The target is a GGDEF domain-containing protein from Nocardiopsaceae.

Target sequence: MDKTGAEDPVPAGQPHPNPRHRLRQLWRRRSRQTGWDPPDDWWTPSVETLCAAAVEDTDMAEGCARFGQARARSGVTIGAALDDFAAFSDVVGWPAPPRRLVKAVAEGWADAGRSQDDCQDPLTGLCTAAYLRTRLDEVYREANPGDPHMASHKLIVVSLDPRINPWRRTARLIVLGYELRRIFGQGETVALLSRSRIGVLTPVRTNLVDHVRDLRAALCAENEADAWTVPLPESYADSLELLDDIGKPRMNE

Starting binder: SEEERVVEQILEQLRAGHRFFQAANGGPEEMDQLRRRIRLFIRMINFNLVLTPDQRAEVESIDAQL

In silico complex, binder last:
């Protein structure tokens, strides 16, 4: 991201914007026209990388892979990511999205789904859902065959109202991510499960009920969030279904 | 206007984030990470919103204080 220039970003719509700023603005507009929904989490640092490469006429394949990866981590489908890249291609004025670059976007998107290469969401600082799945695998492997896995760990869900506007959501997630990592800094895993939900994998402690109550009364209340515990199921496979269910979009999300 | 009200609401979130940063008491690495996240929020503002000169000056001032 430091490649956006040494000092001041140029706001959208200002007189004499640099070519990179103009390109970003046109891309955002085109992406919305071609179906990007909802509007306000479109920008990521990878957008700047692609705009800079296009203006400077430098190779874009690695930037496209990073773009695909970032979109996958944000929960964007491969189809929507490719549509968004097609919008970029339209704005740049290419006759069609170059096959080599489309392939790079798709490969980056697929790699984000399989890999621990990036364990943190750059905007919130929270661990990724992929990292949490790895931690769950370790928890279930460490359990004694005779003892239930739910006896050793639980999942805390921290949830923002899914109707919160995306700017407010982002600000709340930054604050929540910072505080939750401080509160749960003793080997717990704090991960972003969806655009509005955080999961905390924690060992069961005698005072967990009191901790969750205190969390709800202070941090959650201050950030328009709520929190509750969810017991872990007996198997790793069921735990993955649980995470998918918690993270799925709902009609109200 | 509605657009001006939305921009002002977003700037209120930045101001709250800045106050949170000033009151936060973490180690150097934790504070660096928080700083980076707030700076990313500032970049979202600059890249997605049309700011008045006064609003732009305020955002720049907050950024400089991080």
């Amino acid at each position: 991201m430091d490649k956006t220039g040494a000092e001041d970003p140029v706001p959208a719509g200002q007189p004499h914007p640099n070519p990179r700023h103009r390109l970003r603005q046109l891309w955002r507009r085109r992406s919305r026209q071609t179906g990007w929904d909802p509007p306000d989490d479109w920008w990521t640092p990878s957008v700047e990388t692609l705009c800079a490469a296009a203006v400077e006429d430098t190779d874009m394949a690695e930037g496209c892979a990073r773009f695909g990866q970032a979109r996958a981590r944000s929960g964007v489908t491969i189809g929507a990511a490719l549509d968004d890249f097609a919008a970029f291609s339209d704005v740049v004025g290419w006759p069609a999205p170059p096959r080599r670059l489309v392939k790079a976007v798709a490969e980056g998107w697929a790699d984000a789904g399989r890999s621990q290469d990036d364990c943190q969401d750059p905007l919130t600082g929270l661990c990724t859902a992929a990292y949490l799945r790895t931690r769950l695998d370790e928890v279930y492997r460490e359990a004694n065959p005779g003892d239930p896995h739910m006896a050793s760990h639980k999942l805390i869900v921290v949830s923002l109202d899914p109707r919160i506007n995306p700017w407010r959501r982002t600000a709340r997630l930054i604050v929540l991510g910072y505080e939750l990592r401080r509160i749960f800094g003793q080997g717990e895993t704090v991960a972003l499960l969806s655009r509005s939900r955080i999961g905390v994998l924690t060992p069961v402690r005698t005072n967990l009920v009191d901790h969750v109550r205190d969390l709800r009364a202070a941090l959650c209340a201050e950030n328009e969030a709520d929190a509750w515990t969810v017991p872990l199921p007996e198997s790793y496979a069921d735990s993955l279904e649980l995470l998918d269910d918690i993270g799925k979009p709902r009609m109200n999300e | 206007s509605e657009e001006e009200r939305v921009v002002e609401q977003i700037l209120e979130q930045l101001r709250a984030g800045h106050r949170f940063f000033q009151a936060a008491n973490g180690g150097p690495e934790e504070m660096d990470q928080l700083r980076r996240r707030i700076r990313l929020f500032i970049r979202m503002i600059n890249f997605n919103l049309v700011l008045t000169p006064d609003q732009r000056a305020e955002v720049e001032s907050i950024d400089a204080q991080l």

Nothing here has been measured in an assay; all structures and effects on binding are a model's predictions.

Is the starting binder improved by F41N and N46V? It appears not; predicted binding worsens. Both positions lie in the binder's second helix, where F41 rests against target W167, T170, A171 and I174, while N46 only grazes target H21. The mutant cannot be placed reliably on the target. Putting a small polar amide on that largely nonpolar patch is the likelier cause, although the two mutations are not separated. The starting binder remains the current lead.

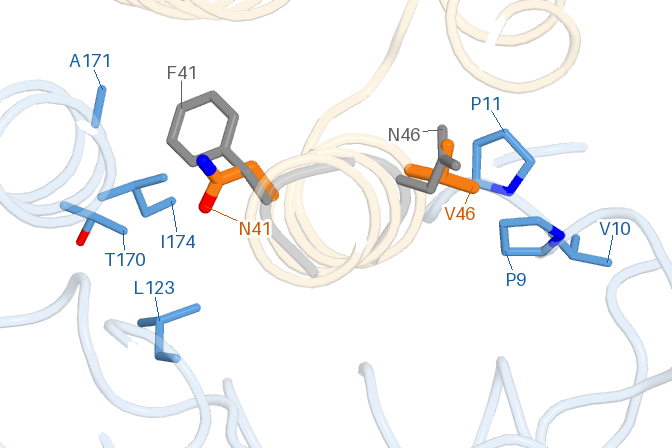
F41N and N46V near target T170, A171 and I174, with old side chains in gray, new ones in orange and target residues in blue. In every panel, a dashed line is a polar contact in that particular model; the text goes by what most predictions agree on, which may be fewer bonds.

What happens to binding if we go with L34V and L40W? It is predicted to weaken. In the current lead, these second-helix leucines touch target Y178 and L123, respectively. Valine is shorter and less suited to a helix, and tryptophan may be too bulky, but the mutant has no dependable bound structure to show whether either matters. Neither mutation is kept.

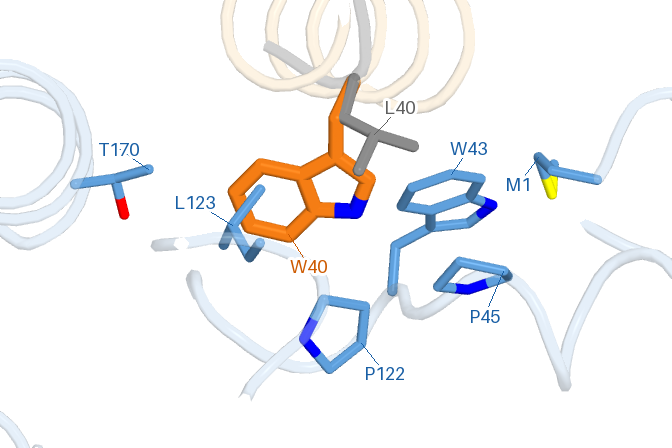
L40W beside target W43, P45, P122 and L123.

Does F47G impair binding to the target? Yes, in the model it does. F47, late in the binder's second helix, lies against target R24, W43 and E48. Glycine removes the ring and makes the backbone more flexible, either of which could account for the loss, though the mutant's position on the target is uncertain. The current lead stands.

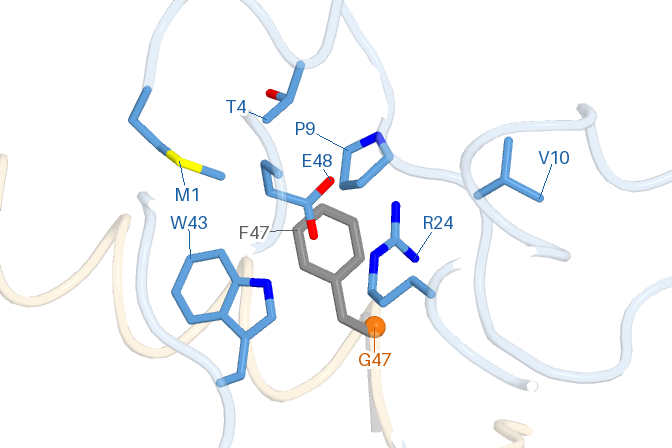
F47G with target R24, W43 and E48.

Is the binder improved by pairing F47G with L40M? It appears so; computed binding improves. Where binder L40 touches only target L123, the longer, more flexible methionine also reaches W43 and P45. Binder G47 merely brushes target R24, R28, W42 and W43. Since F47G alone does harm, L40M makes the difference in this setting, perhaps by restoring some of the lost contact with target W43. This mutant becomes the current lead, carrying both mutations forward.

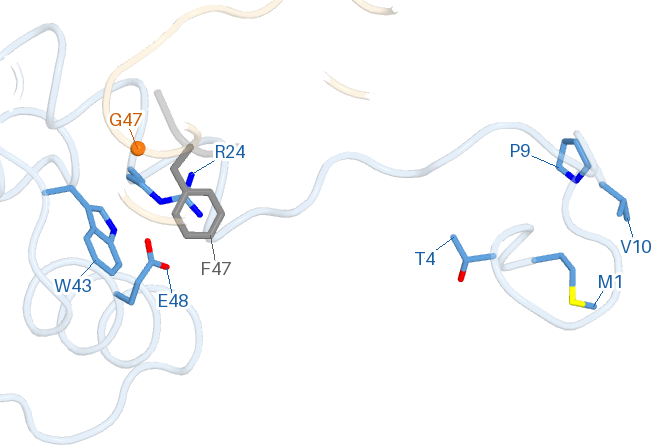
F47G, made alongside L40M, with target R24, W43 and E48.

What happens to binding with A24W and Q33Y? It gets much weaker in the prediction. Binder A24, in the loop between the helices, sits against target Y178, and Q33, in the second helix, scarcely reaches target R181. Two large aromatic rings may crowd this end of the interface, but no trustworthy arrangement emerges for the mutant, and neither can be blamed individually. Both are dropped.

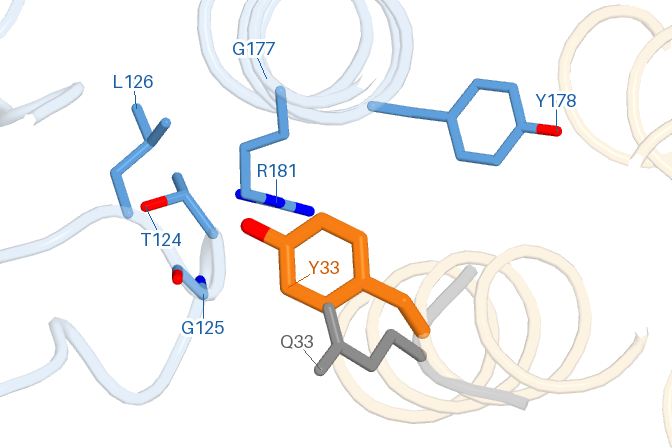
Q33Y near target T124, G125, Y178 and R181.

Do F20D and F41I impair binding? Yes, predicted binding is severely impaired. F20, in the binder's first helix, covers target V175, Y178 and E179; aspartate would remove that cover and bring a negative charge near the glutamate. Isoleucine would offer target W167 and its neighbors less surface than the ring of binder F41. The model cannot settle how this mutant binds, so either or both could be responsible, and the current lead is unchanged.

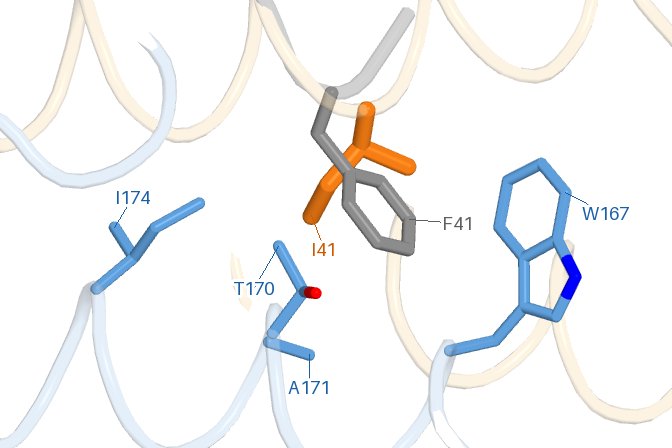
F41I with target W167, T170, A171 and I174.

Is the binder improved by G17L? It appears so, and the predicted gain is large. G17, in the binder's first helix, makes no consistent contact with the target, whereas leucine reaches target A171 and I174. It probably fills a gap over these nonpolar residues, and may also steady the helix. Binder Q13 loses its contact with target A171, apparently an affordable cost. This mutant is now the current lead.

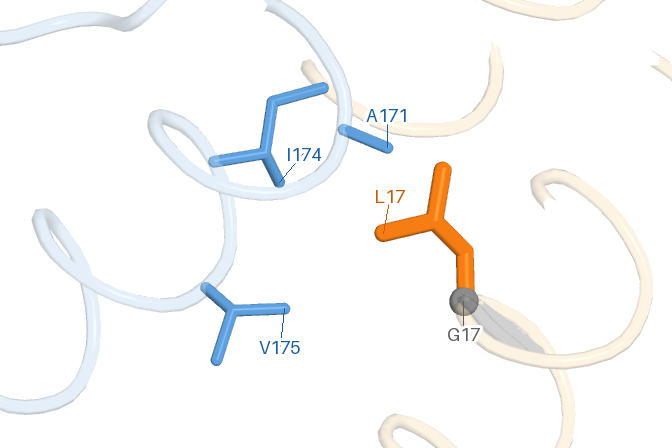
G17L facing target A171, I174 and V175.

What happens if we go with L49M and V50A? Very little; modelled binding is roughly unchanged. Both positions are in the loop after the binder's second helix, and neither holds a steady contact in the current lead. Binder M49 reaches target W167, while A50 stays unengaged. An extra touch on that tryptophan seems to add little, and the mutations are not retained.

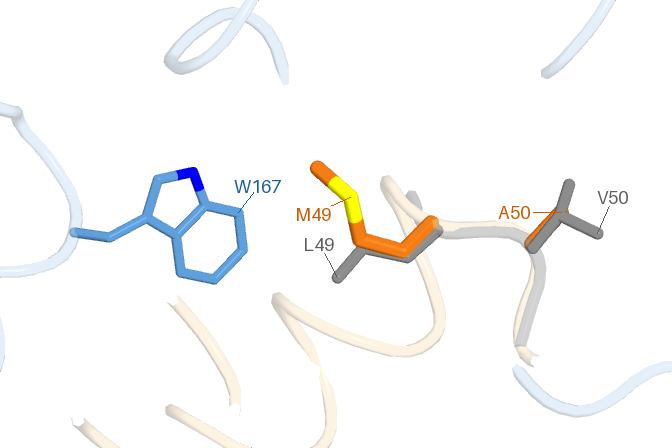
L49M and V50A with target W167.

Do E30Q and N48Q impair binding? No; it is predicted to stay intact. Early in the binder's second helix, E30 forms a salt bridge with target R182, whereas neutral Q30 only skims R182 and Y178. At the other end of that helix, N48 has no stable contact, while the longer Q48 meets target W43 and W167. A loss and a gain may cancel, or both may be minor. The current lead keeps E30 and N48.

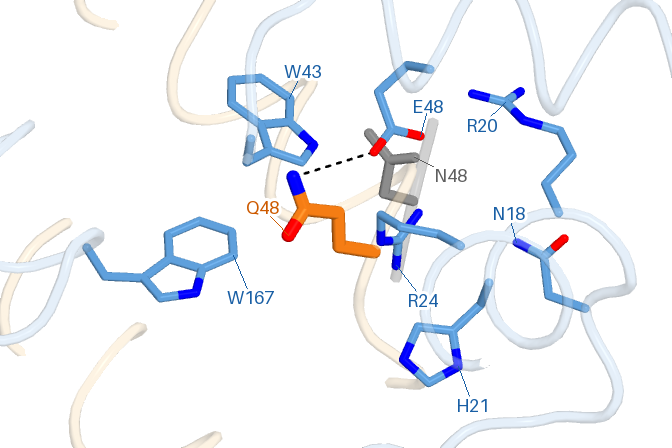
N48Q near target R24, W43 and W167.

Is the binder improved by M40L, a return to the starting residue? It appears not; computed binding stays about the same. Methionine here touches target L123, and leucine touches both P122 and L123, with binder R37 also settling against target L123. The earlier advantage of methionine thus seems to depend on its setting: with binder L17 present, either nonpolar side chain serves. The current lead keeps M40.

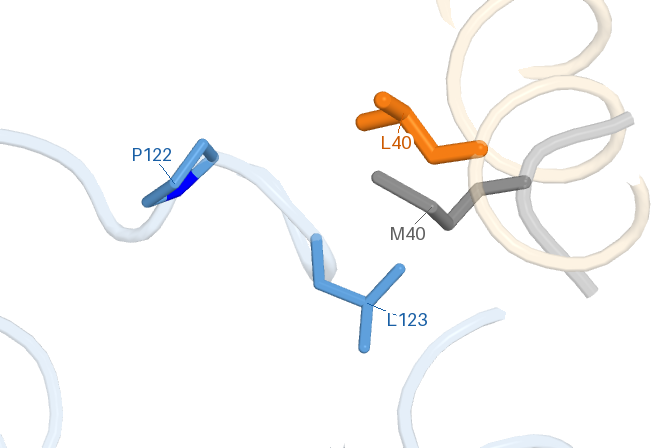
M40L beside target P122 and L123.

What does I10A do to binding? Essentially nothing, according to the prediction. This first-helix position contacts target W167 as either isoleucine or alanine. In the mutant, binder Q13 also meets target W167 and A171, and binder E3 forms a salt bridge with target R32. The larger side chain may be dispensable, or these new contacts may compensate for it. The mutation is not carried forward.

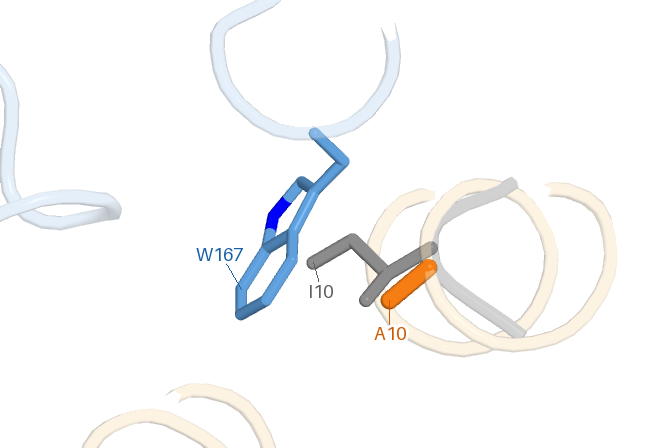
I10A next to target W167.

Does R37K impair binding? Yes, predicted binding suffers. R37, in the binder's second helix, hydrogen-bonds to the backbone of target P122 and lies along T124, G125 and I174. Lysine preserves the charge, the hydrogen bond and most of the packing, trading target G125 for L123. The mutant even gains hydrogen bonds from binder Q13 to target R172 and from the backbone of binder N25 to target R182. The contacts do not explain the decline, and the current lead stays.

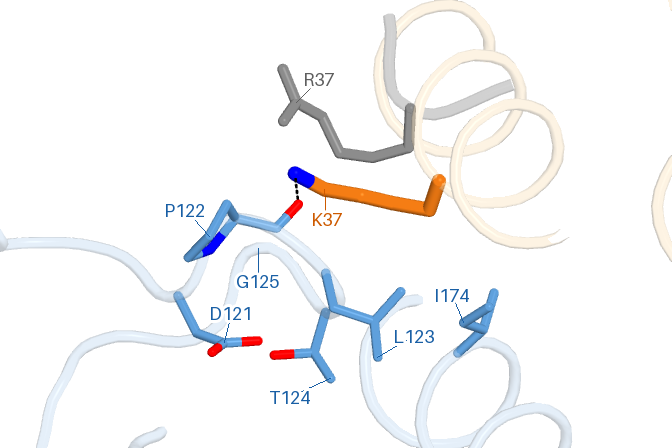
R37K among target P122, L123, T124, G125 and I174.

Is the binder improved by F20I and I45L? It appears not; modelled binding worsens sharply. Binder F20 spreads over target V175, Y178 and E179, and I45, in the second helix, touches target W167. The mutant yields no reliable complex. Both replacements remain nonpolar, which suggests that shape matters, with loss of the flat ring a plausible cause. I45L could contribute too, and neither is kept.

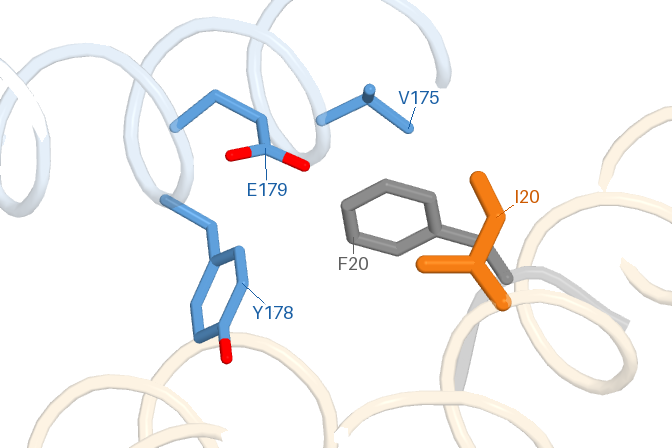
F20I with target V175, Y178 and E179.

What happens to binding with M40D and F41I? It is predicted to become far weaker. Binder M40 rests on target L123, while F41 spans target W167, T170, A171 and I174. Burying aspartate's charge against a leucine should be costly, and a branched isoleucine may fit poorly in place of the ring. The mutant's placement is unresolved and F41I has not been tried alone, so the blame cannot be divided. The current lead holds.

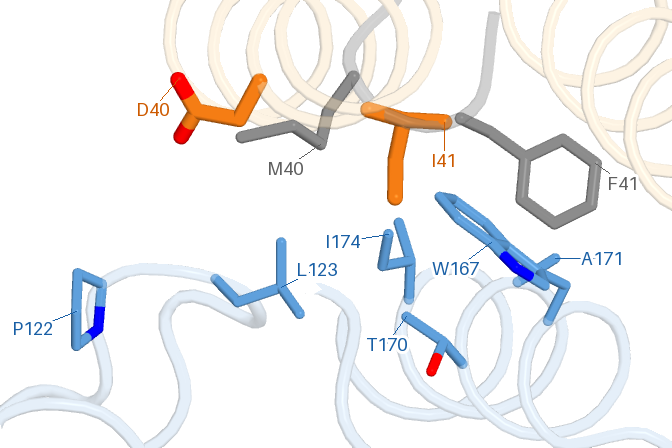
M40D and F41I near target L123, W167, T170 and I174.

Do R37S and M40L impair binding? No, they improve it in the model. Serine hydrogen-bonds to the backbone of target L123 instead of P122 and keeps the contact with I174, while binder L40 touches target P45 as well as L123. Elsewhere, binder E30 and M31 gain contact with target Y178, and binder Q33 with target T124. M40L alone changes little, so R37S probably drives the gain, at least alongside leucine. Its short side chain may let the helix sit closer than arginine or lysine allows. This mutant becomes the current lead.

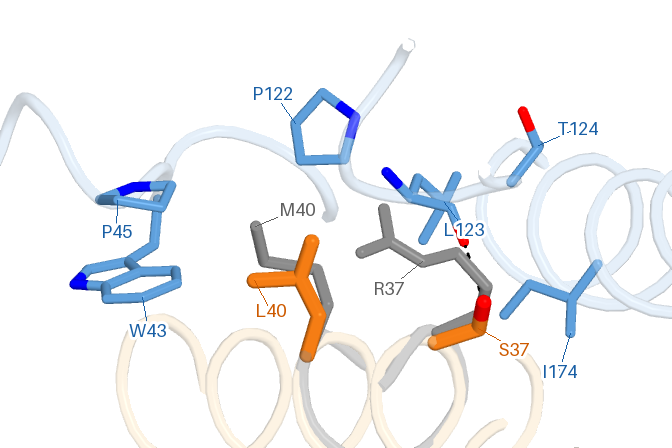
R37S and M40L with target P45, P122, L123, T124 and I174.

That mutant is the best design overall. It differs from the start by G17L, R37S and F47G, is predicted to bind far better, and has a confidently modelled interface.

Final binder: SEEERVVEQILEQLRALHRFFQAANGGPEEMDQLRRSIRLFIRMINGNLVLTPDQRAEVESIDAQL

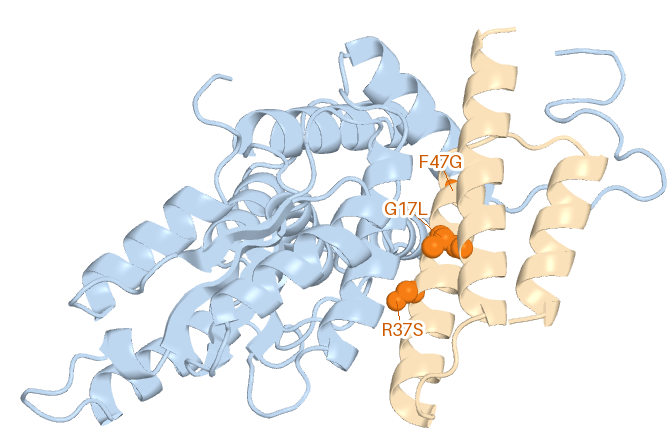
The whole final complex, with the target pale blue, the binder pale orange and the changes G17L, R37S and F47G marked by orange spheres.

The predictions favor a binder that covers the target's helical face from W167 to Y178 with well-fitted nonpolar side chains. The clearest evidence is for leucine at binder position 17, against target A171 and I174. They also favor keeping binder F20 and F41, since every mutant lacking either fares worse, though always with a second mutation present. Binder A24 and L34 add packing on target Y178, as M44 and I45 do on target W167.

Along the target's loop from P122 to G125, the model prefers a small, hydrogen-bonding serine at binder position 37 to arginine, and likes lysine least. Position 40 suits leucine or methionine. Glycine at binder position 47 is tolerated in the later designs but harmful on its own, while the substitutions tried at 10, 30, 48, 49 and 50 make little net difference. With the caution that paired mutations share the blame, the predictions argue against polar or charged residues at binder positions 20, 40 and 41, isoleucine in place of either core phenylalanine, and bulky aromatics at 24, 33 and 40.